# Mutating a nanobody against a bacterial response regulator

The starting design is a 112-residue nanobody that sits against a bacterial response regulator transcription factor, using CDR2, one CDR1 residue and a framework tryptophan. Every structure and every effect on binding described here is a computer prediction, not a measurement.

Target sequence: MTRLLLLDDERVNGELLKLSLEMDGYTVTLCPGLSHARAAITADVSAFIIDHYLGQGETGLELLQEIRQGQTAAAPDSFVIVTSGDDRREEEALASGANMFLLKPFSPLKLSESIHQHLASSS

Starting nanobody: EVQLVESGGGLVQAGGSLRLSCVASGITVSTSQLAWYRQPPGNERDWVATIFGSFINYADSVKGRFTVSRDNAKNTLYLQMNSLEPEDTATYYCWDLGTKIWGQGTLVTVSS

Folding the sequences together gives this model.
């Protein structure tokens, strides 16, 4: 069972996306903020989906950089997708080491296909 | 102390190629998150590429023309630039994201 970590501080959006991904066969850990995500990361997380804006001056790029610097249980080269409603954030996310950027609104199908393609190519 | 030293810049004709080097000390290139940036004359620095582990991200403007690589034995990051265009004229910088240290830069001039 493929495990995903979803970091999204908007509860309704996060729960809807979690449900959609679980219908596609993933096991999803939904985290509403950085504190929860840091506590929930395990070495068996196959991909991260991280919202850029988390409110209160926090960004998902903080978690991305912690992963890349080896400061979590996740492999530093873990697959990370950054999502945002602001397309001006794409370059910042990619420069910070995200594998992919998805502009909101995106279909859950496109997200699921992106994860599938990554997992198939990393075999 | 972390130090990044770029070299390999120069004058090249449009359509030509050039390889830049960034020699690092104080960090290990194979385990660091490193990037190339460039600053065109009179403009802000623009992101070019980021490398970490086995993956590399490129800015859209350079995809297919530029390739990042590294030589771990020499602790050196490279930028291979092919099919150069006048718009690629800039001072190119190496950047370590972990320490936020910049190199001194190396000038690339692409003439038509």
């Amino acid at each position: 069972m493929t495990r995903l970590l979803l970091l999204d501080d908007e509860r309704v959006n996060g729960e809807l996306l979690k449900l959609s991904l679980e219908m596609d066969g993933y096991t999803v850990t939904l985290c509403p903020g950085l504190s929860h995500a840091r506590a929930a990361i395990t070495a068996d997380v196959s991909a991260f989906i991280i919202d850029h804006y988390l409110g209160q001056g926090e960004t998902g790029l903080e978690l991305l950089q912690e992963i890349r610097q080896g400061q979590t249980a996740a492999a530093p080269d873990s697959f990370v997708i950054v999502t945002s409603g602001d397309d001006r954030r794409e370059e910042e996310a990619l420069a910070s080491g995200a594998n992919m950027f998805l502009l909101k609104p995106f279909s859950p199908l496109k997200l699921s296909e992106s994860i599938h393609q990554h997992l198939a190519s990393s075999s | 102390e972390v130090q990044l030293v770029e070299s390999g810049g120069g004058l090249v004709q449009a359509g030509g190629s050039l390889r830049l080097s960034c020699v690092a000390s104080g960090i290990t290139v194979s385990t660091s998150q490193l990037a190339w940036y460039r600053q065109p004359p009179g403009n802000e620095r623009d992101w070019v590429a980021t490398i970490f582990g086995s993956f590399i991200n490129y800015a859209d403007s350079v995809k297919g023309r530029f390739t990042v690589s590294r030589d771990n034995a020499k602790n050196t990051l490279y930028l291979q630039m092919n099919s150069l265009e006048p718009e690629d004229t800039a001072t190119y910088y190496c950047w370590d994201l972990g320490t936020k240290i910049w190199g001194q830069g190396t000038l690339v001039t692409v003439s038509s």

Numbering is sequential along each chain and follows no antibody scheme. The nanobody's framework Trp47 lies across a target helix at Glu91, Leu94 and Ala95. Nearby, polar side chains hydrogen-bond to the target's backbone: Gln33 of CDR1 to Ser96, and in CDR2, Thr50 to Ala95 and Asn57 to Leu94 and Ala98. Also in CDR2, Phe52 rests against target Arg68, Pro76 and Asp77, and Phe55 against target Arg68 and Gly97. Each mutation is made in the nanobody, on the running best, and judged against it.

1. Thr50Met replaces the CDR2 threonine that touches target Ala95 and hydrogen-bonds to its backbone. It is predicted to weaken binding greatly and is dropped. No reliable pose emerges, but methionine is longer and has no hydroxyl, so it may fit poorly this close to the helix.

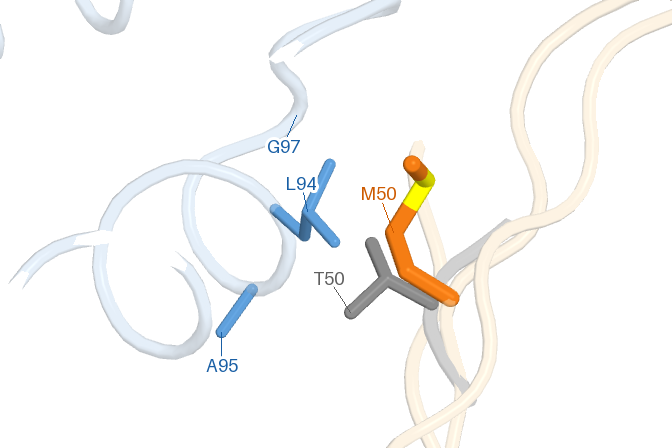
Thr50Met beside target Leu94, Ala95 and Gly97, with the old side chain gray, the new one orange and the target's residues blue. The close-ups each come from a single predicted structure, whose polar contacts are dashed; a bond that most other predictions lack is treated as absent in the text.

2. Gln33Ile changes the CDR1 residue that leans on target Arg68 and bonds to the Ser96 backbone. The design is predicted to bind much more tightly and becomes the running best. Ile33 keeps the Arg68 contact without the hydrogen bond, and its neighbours rearrange. Nanobody Phe52 trades target Pro76 for Gly97 and Asn99, nanobody Phe55 leaves Arg68 and Gly97, and the backbone of CDR3 Leu97 bonds to target Gln69. The gain may owe more to this resettling than to the isoleucine's own contact.

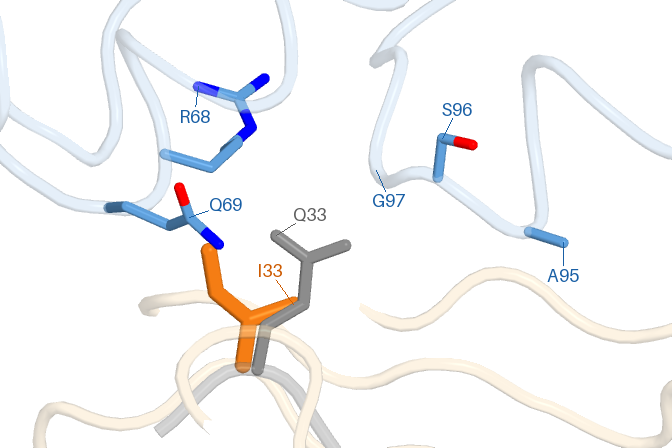
Gln33Ile with target Arg68, Gln69 and Ser96.

3. Gly98Phe puts a ring on a CDR3 residue that only grazes target Gln69. This is predicted to diminish binding, so the glycine stays. The ring does meet target Arg68 and Gln69, but nanobody Leu97 loses both its packing and its backbone hydrogen bond with Gln69. The new contact apparently costs more than it supplies.

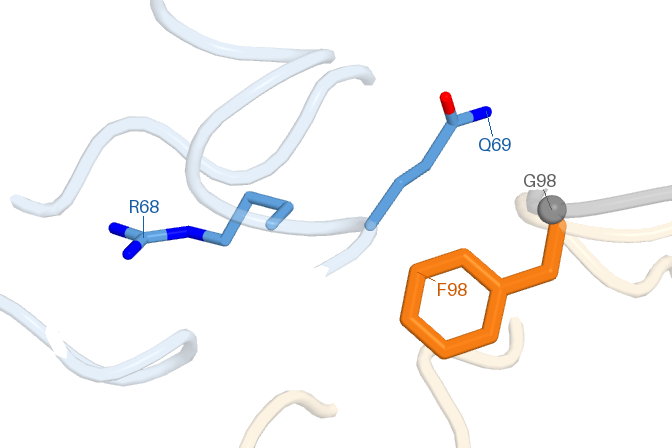
Gly98Phe with target Arg68 and Gln69.

4. Thr50Val swaps the hydroxyl that bonds to the target's Ala95 backbone for a methyl group. Predicted binding is far weaker, and the threonine is retained. The variant cannot be placed with confidence. Since valine is nearly the same shape, the hydroxyl probably matters here.

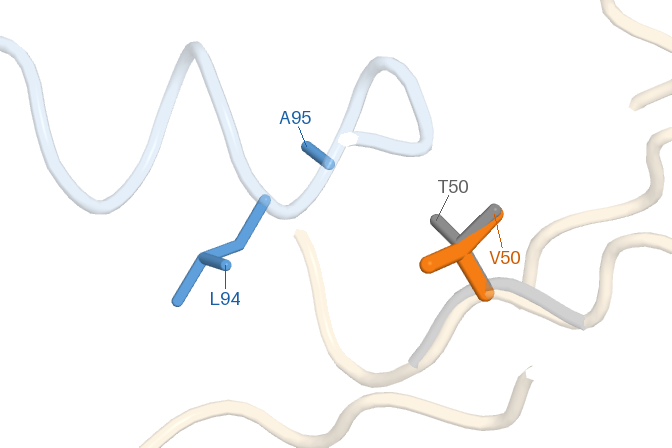
Thr50Val laid onto the earlier design's pose, with target Leu94 and Ala95.

5. Phe52Leu removes the CDR2 ring lying against target Arg68, Gly97 and Asn99. The design is predicted to bind more weakly and is set aside. Leu52 touches target Arg68 and Asp77, nanobody Phe55 picks up Phe79 and Asn99, and nanobody Asn57 bonds to the Asn99 backbone. The hydrogen bonds to target Ala95 and Leu94 disappear, along with CDR3 packing on Gln69, and in this variant the exchange seems unfavourable.

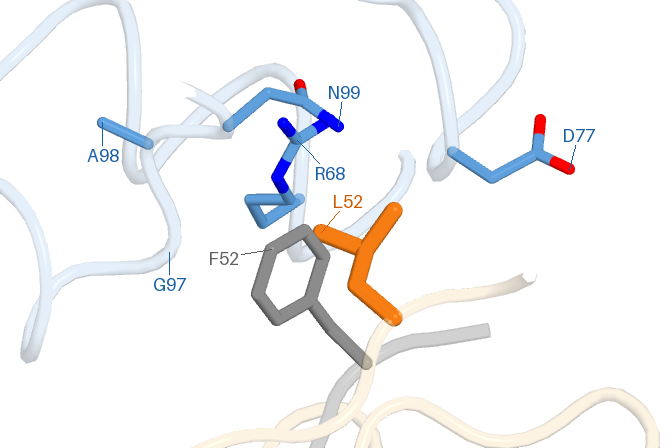
Phe52Leu with target Arg68, Asp77, Gly97 and Asn99.

6. Phe52Asn puts a small amide in place of the same ring, against target Arg68, Gly97 and Asn99. It is predicted to weaken binding sharply and is not kept. There is no dependable pose to inspect, though burying an amide without hydrogen-bond partners would be costly.

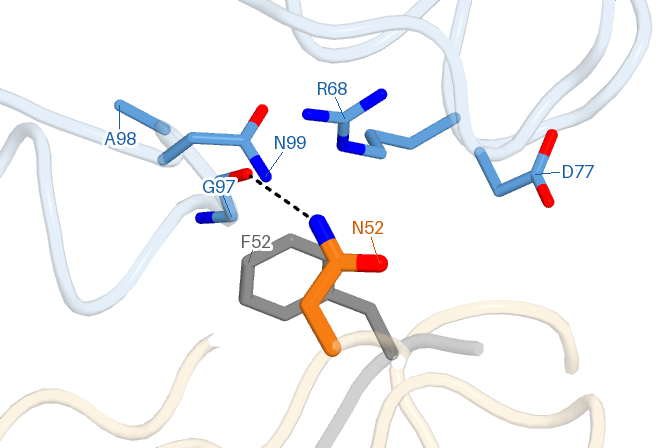
Phe52Asn with target Arg68, Asp77, Gly97 and Asn99.

7. Leu97Phe enlarges the CDR3 leucine that contacts target Gln69 and Ser96 and bonds to Gln69 through its own backbone. The mutation is predicted to diminish binding greatly, and the leucine remains. The complex is too uncertain to read, but a rigid ring may not fit where the branched chain does.

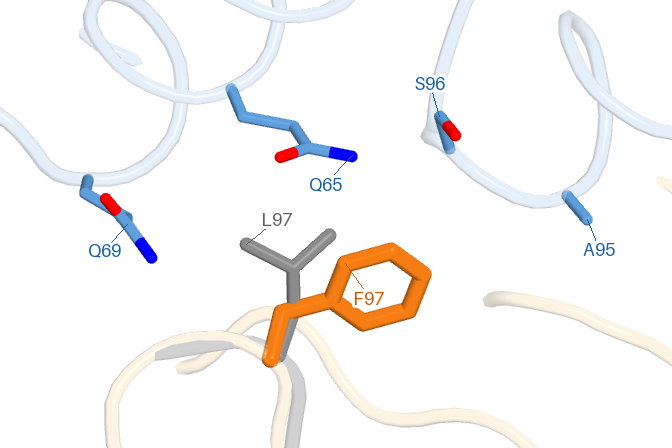
Leu97Phe laid onto the earlier design's pose, with target Gln65, Gln69, Ala95 and Ser96.

8. Asn57Gln adds a methylene to the CDR2 residue that touches target Leu94 and bonds to the backbones of Leu94 and Ala98. This design is predicted to bind far more weakly and is discarded. It finds no clear pose. The amide chemistry is unchanged, which suggests that those backbone bonds depend on asparagine's shorter reach.

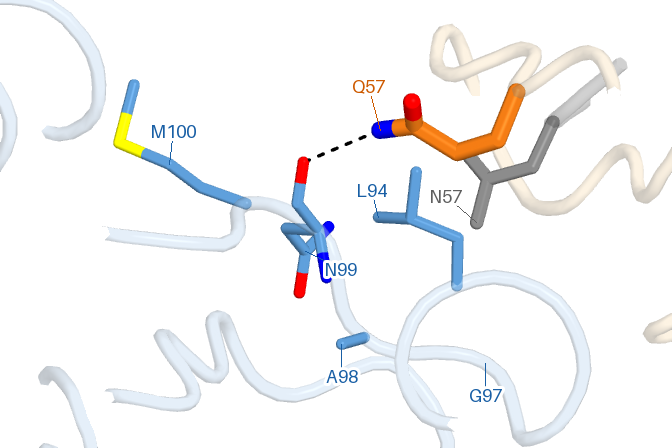
Asn57Gln with target Leu94, Ala98 and Asn99.

9. Phe52Val substitutes a small branched side chain for the ring on target Arg68, Gly97 and Asn99. It is predicted to strengthen binding and joins Ile33 in the running best. Val52 sits against target Asp77 and Gly97, while nanobody Ile33 reaches Pro76 and nanobody Phe55 reaches Phe79 and Asn99. Hydrogen bonds to target Ala95, Leu94 and Gln69 are lost. A compact nonpolar residue may let CDR2 seat better on the target's loops, though leucine caused similar shifts, so the contacts alone do not explain the difference.

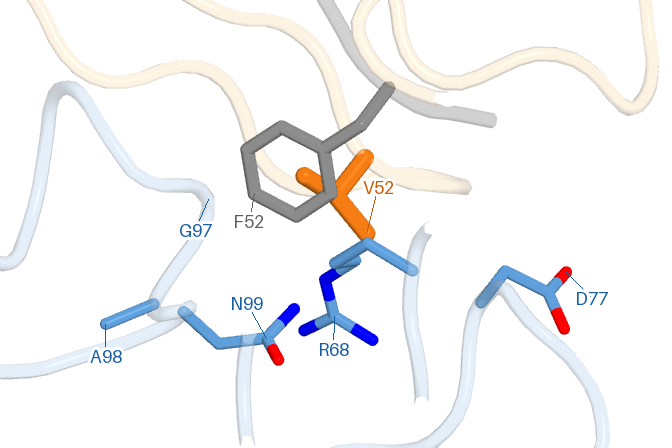
Phe52Val with target Arg68, Asp77, Gly97 and Asn99.

10. Thr50Ala trims a threonine that now only brushes target Leu94, Ala95 and Gly97. The predicted result is much weaker binding, and the mutation is dropped. Ala50 hardly reaches Leu94, and nanobody Val52 and Leu97 lose target Asp77 and Ser96, respectively. Nanobody Phe55 gains target Met100, while nanobody Asp60 makes a backbone hydrogen bond to target Glu91 but brings the negative charges close. That repulsion may contribute, and threonine seems to help position the interface even without its hydrogen bond.

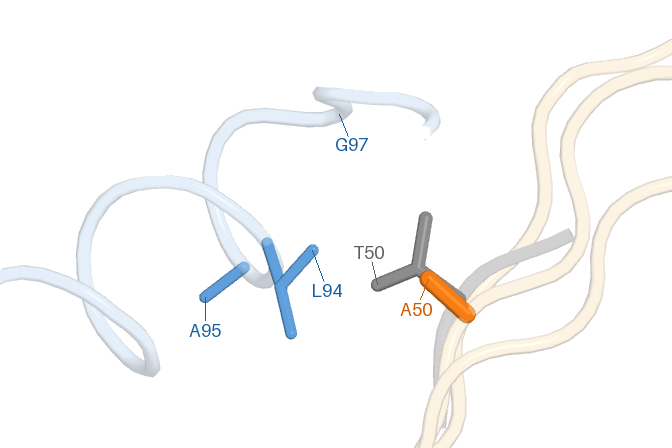
Thr50Ala with target Leu94, Ala95 and Gly97.

11. Leu97Asn makes a polar residue of the CDR3 leucine, which now rests on target Arg68 and Ser96. It is predicted to weaken binding severely, leaving the running best unchanged. Asn97 only skims target Gln65, Arg68, Gln69 and Ser96, so lost nonpolar packing is the likely cause.

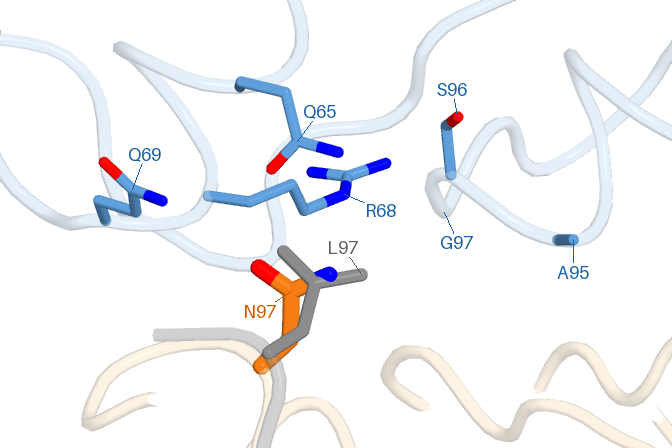
Leu97Asn with target Gln65, Arg68, Gln69 and Ser96.

12. Ile33Tyr places an aromatic side chain where isoleucine meets target Arg68 and Pro76. The design is predicted to bind much more weakly and is not carried forward. Tyr33 keeps those contacts and adds packing and a hydrogen bond to the backbone at target Asp77, and nanobody Thr50 regains its bond to Ala95. However, nanobody Val52 loses Asp77, and nanobody Leu97 loses Arg68 and Ser96. The large ring probably displaces its neighbours.

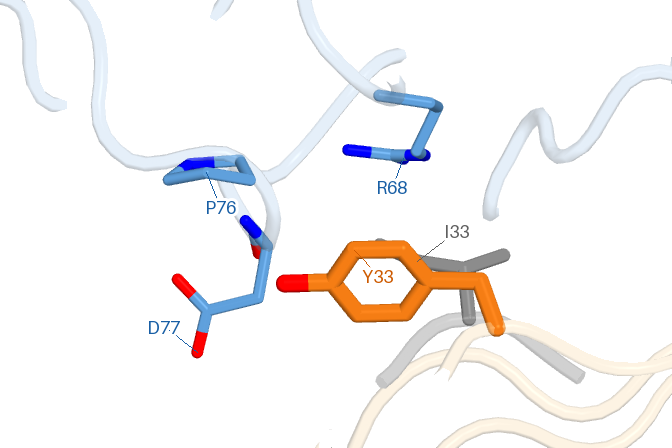
Ile33Tyr with target Arg68, Pro76 and Asp77.

13. Val52Gln puts a longer, polar chain where valine touches target Asp77 and Gly97. It is predicted to diminish binding steeply, so valine stays. No trustworthy pose results, but as with asparagine, the site seems to disfavour an amide.

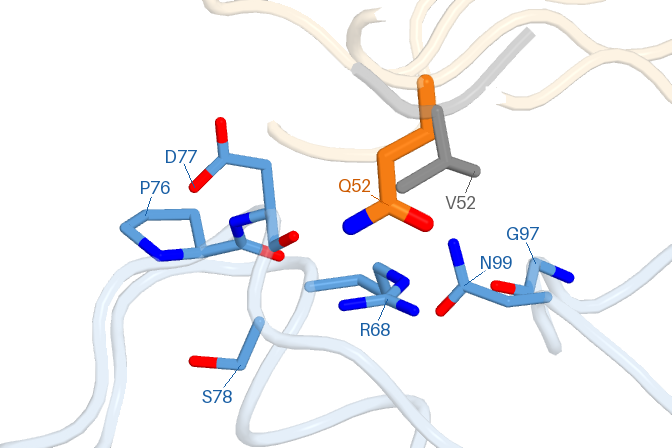
Val52Gln laid onto the earlier design's pose, with target Arg68, Asp77, Gly97 and Asn99.

14. Ile33Gln returns the original glutamine to the position touching target Arg68 and Pro76. This is predicted to boost binding, and the design becomes the running best. Gln33 lies against target Arg68 and Asp77, and nanobody Thr50 bonds to the Ala95 backbone again, although nanobody Leu97 leaves Ser96. Isoleucine is favoured alongside Phe52 and glutamine alongside Val52, probably because these positions share the surface around target Arg68.

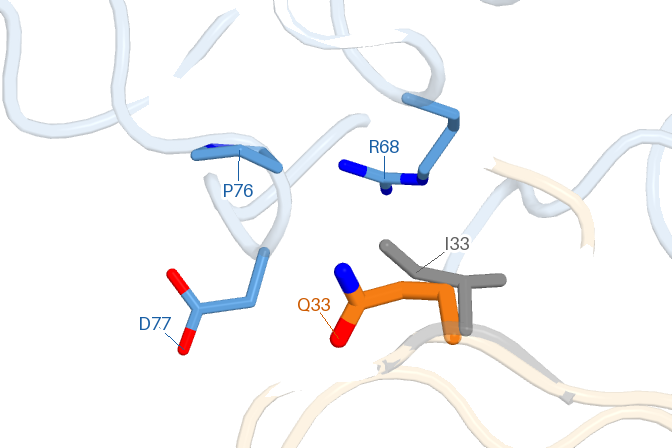
Ile33Gln with target Arg68, Pro76 and Asp77.

15. Val52Asn exchanges the valine, now against target Arg68, Asp77 and Gly97, for an amide of similar size. The design is predicted to bind far more weakly and is rejected. Its placement is uncertain, but the outcome suggests that this position needs nonpolar character as well as small size.

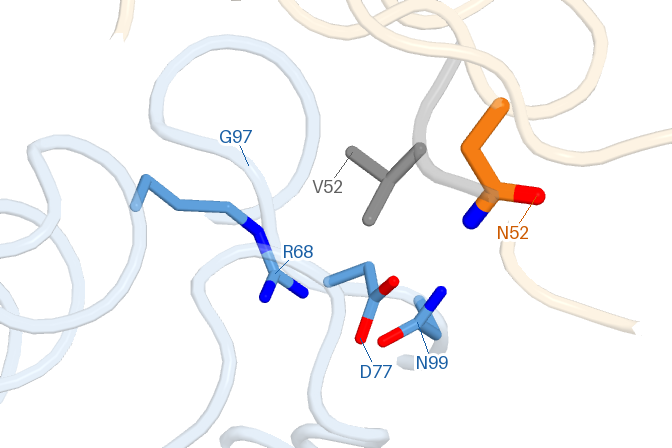
Val52Asn with target Arg68, Asp77, Gly97 and Asn99.

16. Leu97Val shortens the CDR3 side chain resting on target Arg68. It is predicted to weaken binding greatly, and leucine is kept. Val97 makes only glancing contact with target Gln69, and nanobody Asn57 loses a hydrogen bond to the target's Asn99 backbone. Valine is nonpolar but apparently too short to reach the arginine.

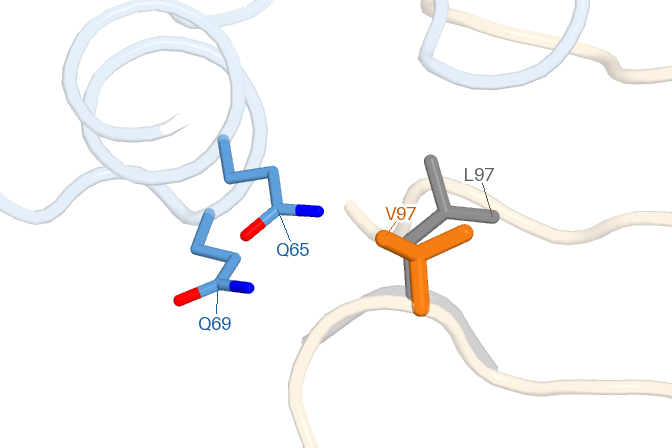
Leu97Val with the old binder laid onto the new pose, beside target Gln65 and Gln69.

17. Leu97His offers target Arg68 an imidazole in place of the leucine. Binding is predicted to be far weaker, and the running best stands. Without a reliable pose, one can only infer that a flat, polar ring substitutes poorly for an aliphatic chain.

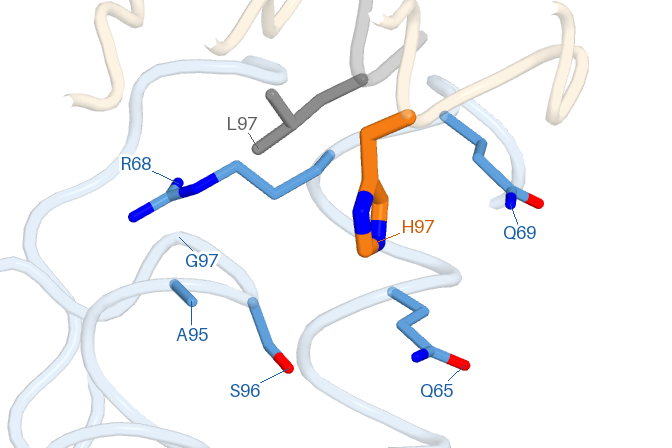
Leu97His with target Gln65, Arg68, Gln69 and Ser96.

18. Leu97Gln replaces the same leucine on target Arg68 with a flexible amide. The mutation is predicted to diminish binding sharply and is dropped. Gln97 scarcely meets target Gln65 and Gln69. Nanobody Gln33 and Asn57 gain bonds to the backbones of target Ser96 and Leu94, and nanobody Phe55 moves from Phe79 to Ala98, but Gln33 loses target Asp77 and Val52 loses target Gly97. The added hydrogen bonds do not seem to repay the lost packing.

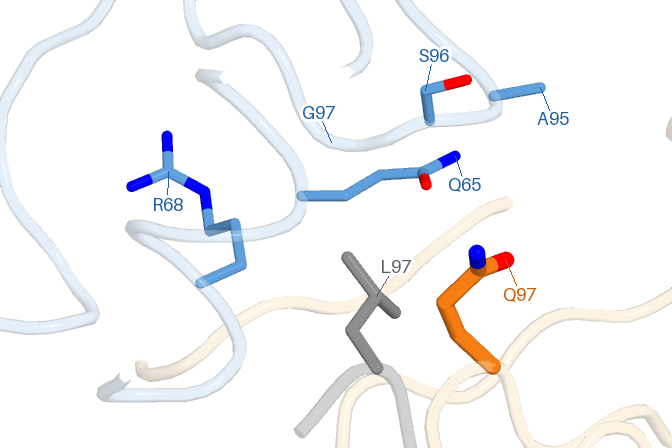
Leu97Gln with target Gln65, Arg68 and Ser96.

The best design overall is design 14, which has a confidently modelled interface and is predicted to bind much more tightly than the start. Because position 33 returns to glutamine, its only net mutation is Phe52Val.

Final nanobody: EVQLVESGGGLVQAGGSLRLSCVASGITVSTSQLAWYRQPPGNERDWVATIVGSFINYADSVKGRFTVSRDNAKNTLYLQMNSLEPEDTATYYCWDLGTKIWGQGTLVTVSS

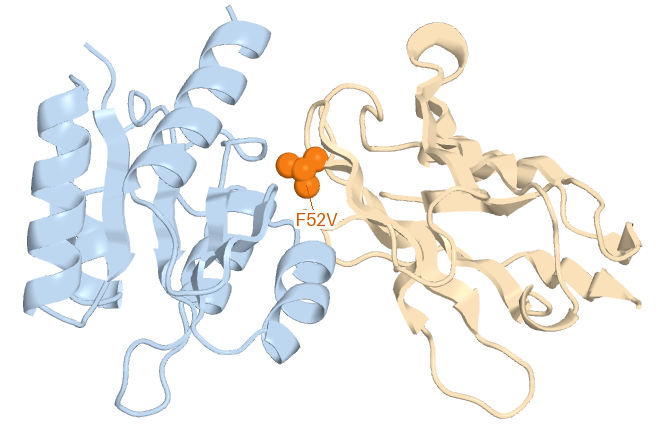
The final complex, with the target pale blue, the nanobody pale orange and the Phe52Val side chain as orange spheres.

The predictions favour a binder that packs closely around target Arg68 and hydrogen-bonds to the target's backbone between Ala95 and Asn99. Nanobody position 52 does best with a compact nonpolar valine against target Arg68, Asp77 and Gly97, and position 97 with a leucine long enough to reach Arg68. Position 33 should be chosen together with 52, with glutamine preferred beside valine. Short polar residues serve the backbone: nanobody Thr50 for Ala95, and nanobody Asn57 for Ala98 and Asn99. Nanobody Trp47 covers target Glu91, Leu94 and Ala95, and nanobody Phe55 covers target Phe79, Asn99 and His118, though neither aromatic is tested by mutation. The predictions disfavour amides at 52, shorter, polar or aromatic residues at 97, large rings at 33 or 98, a longer amide at 57 and every replacement tried at 50.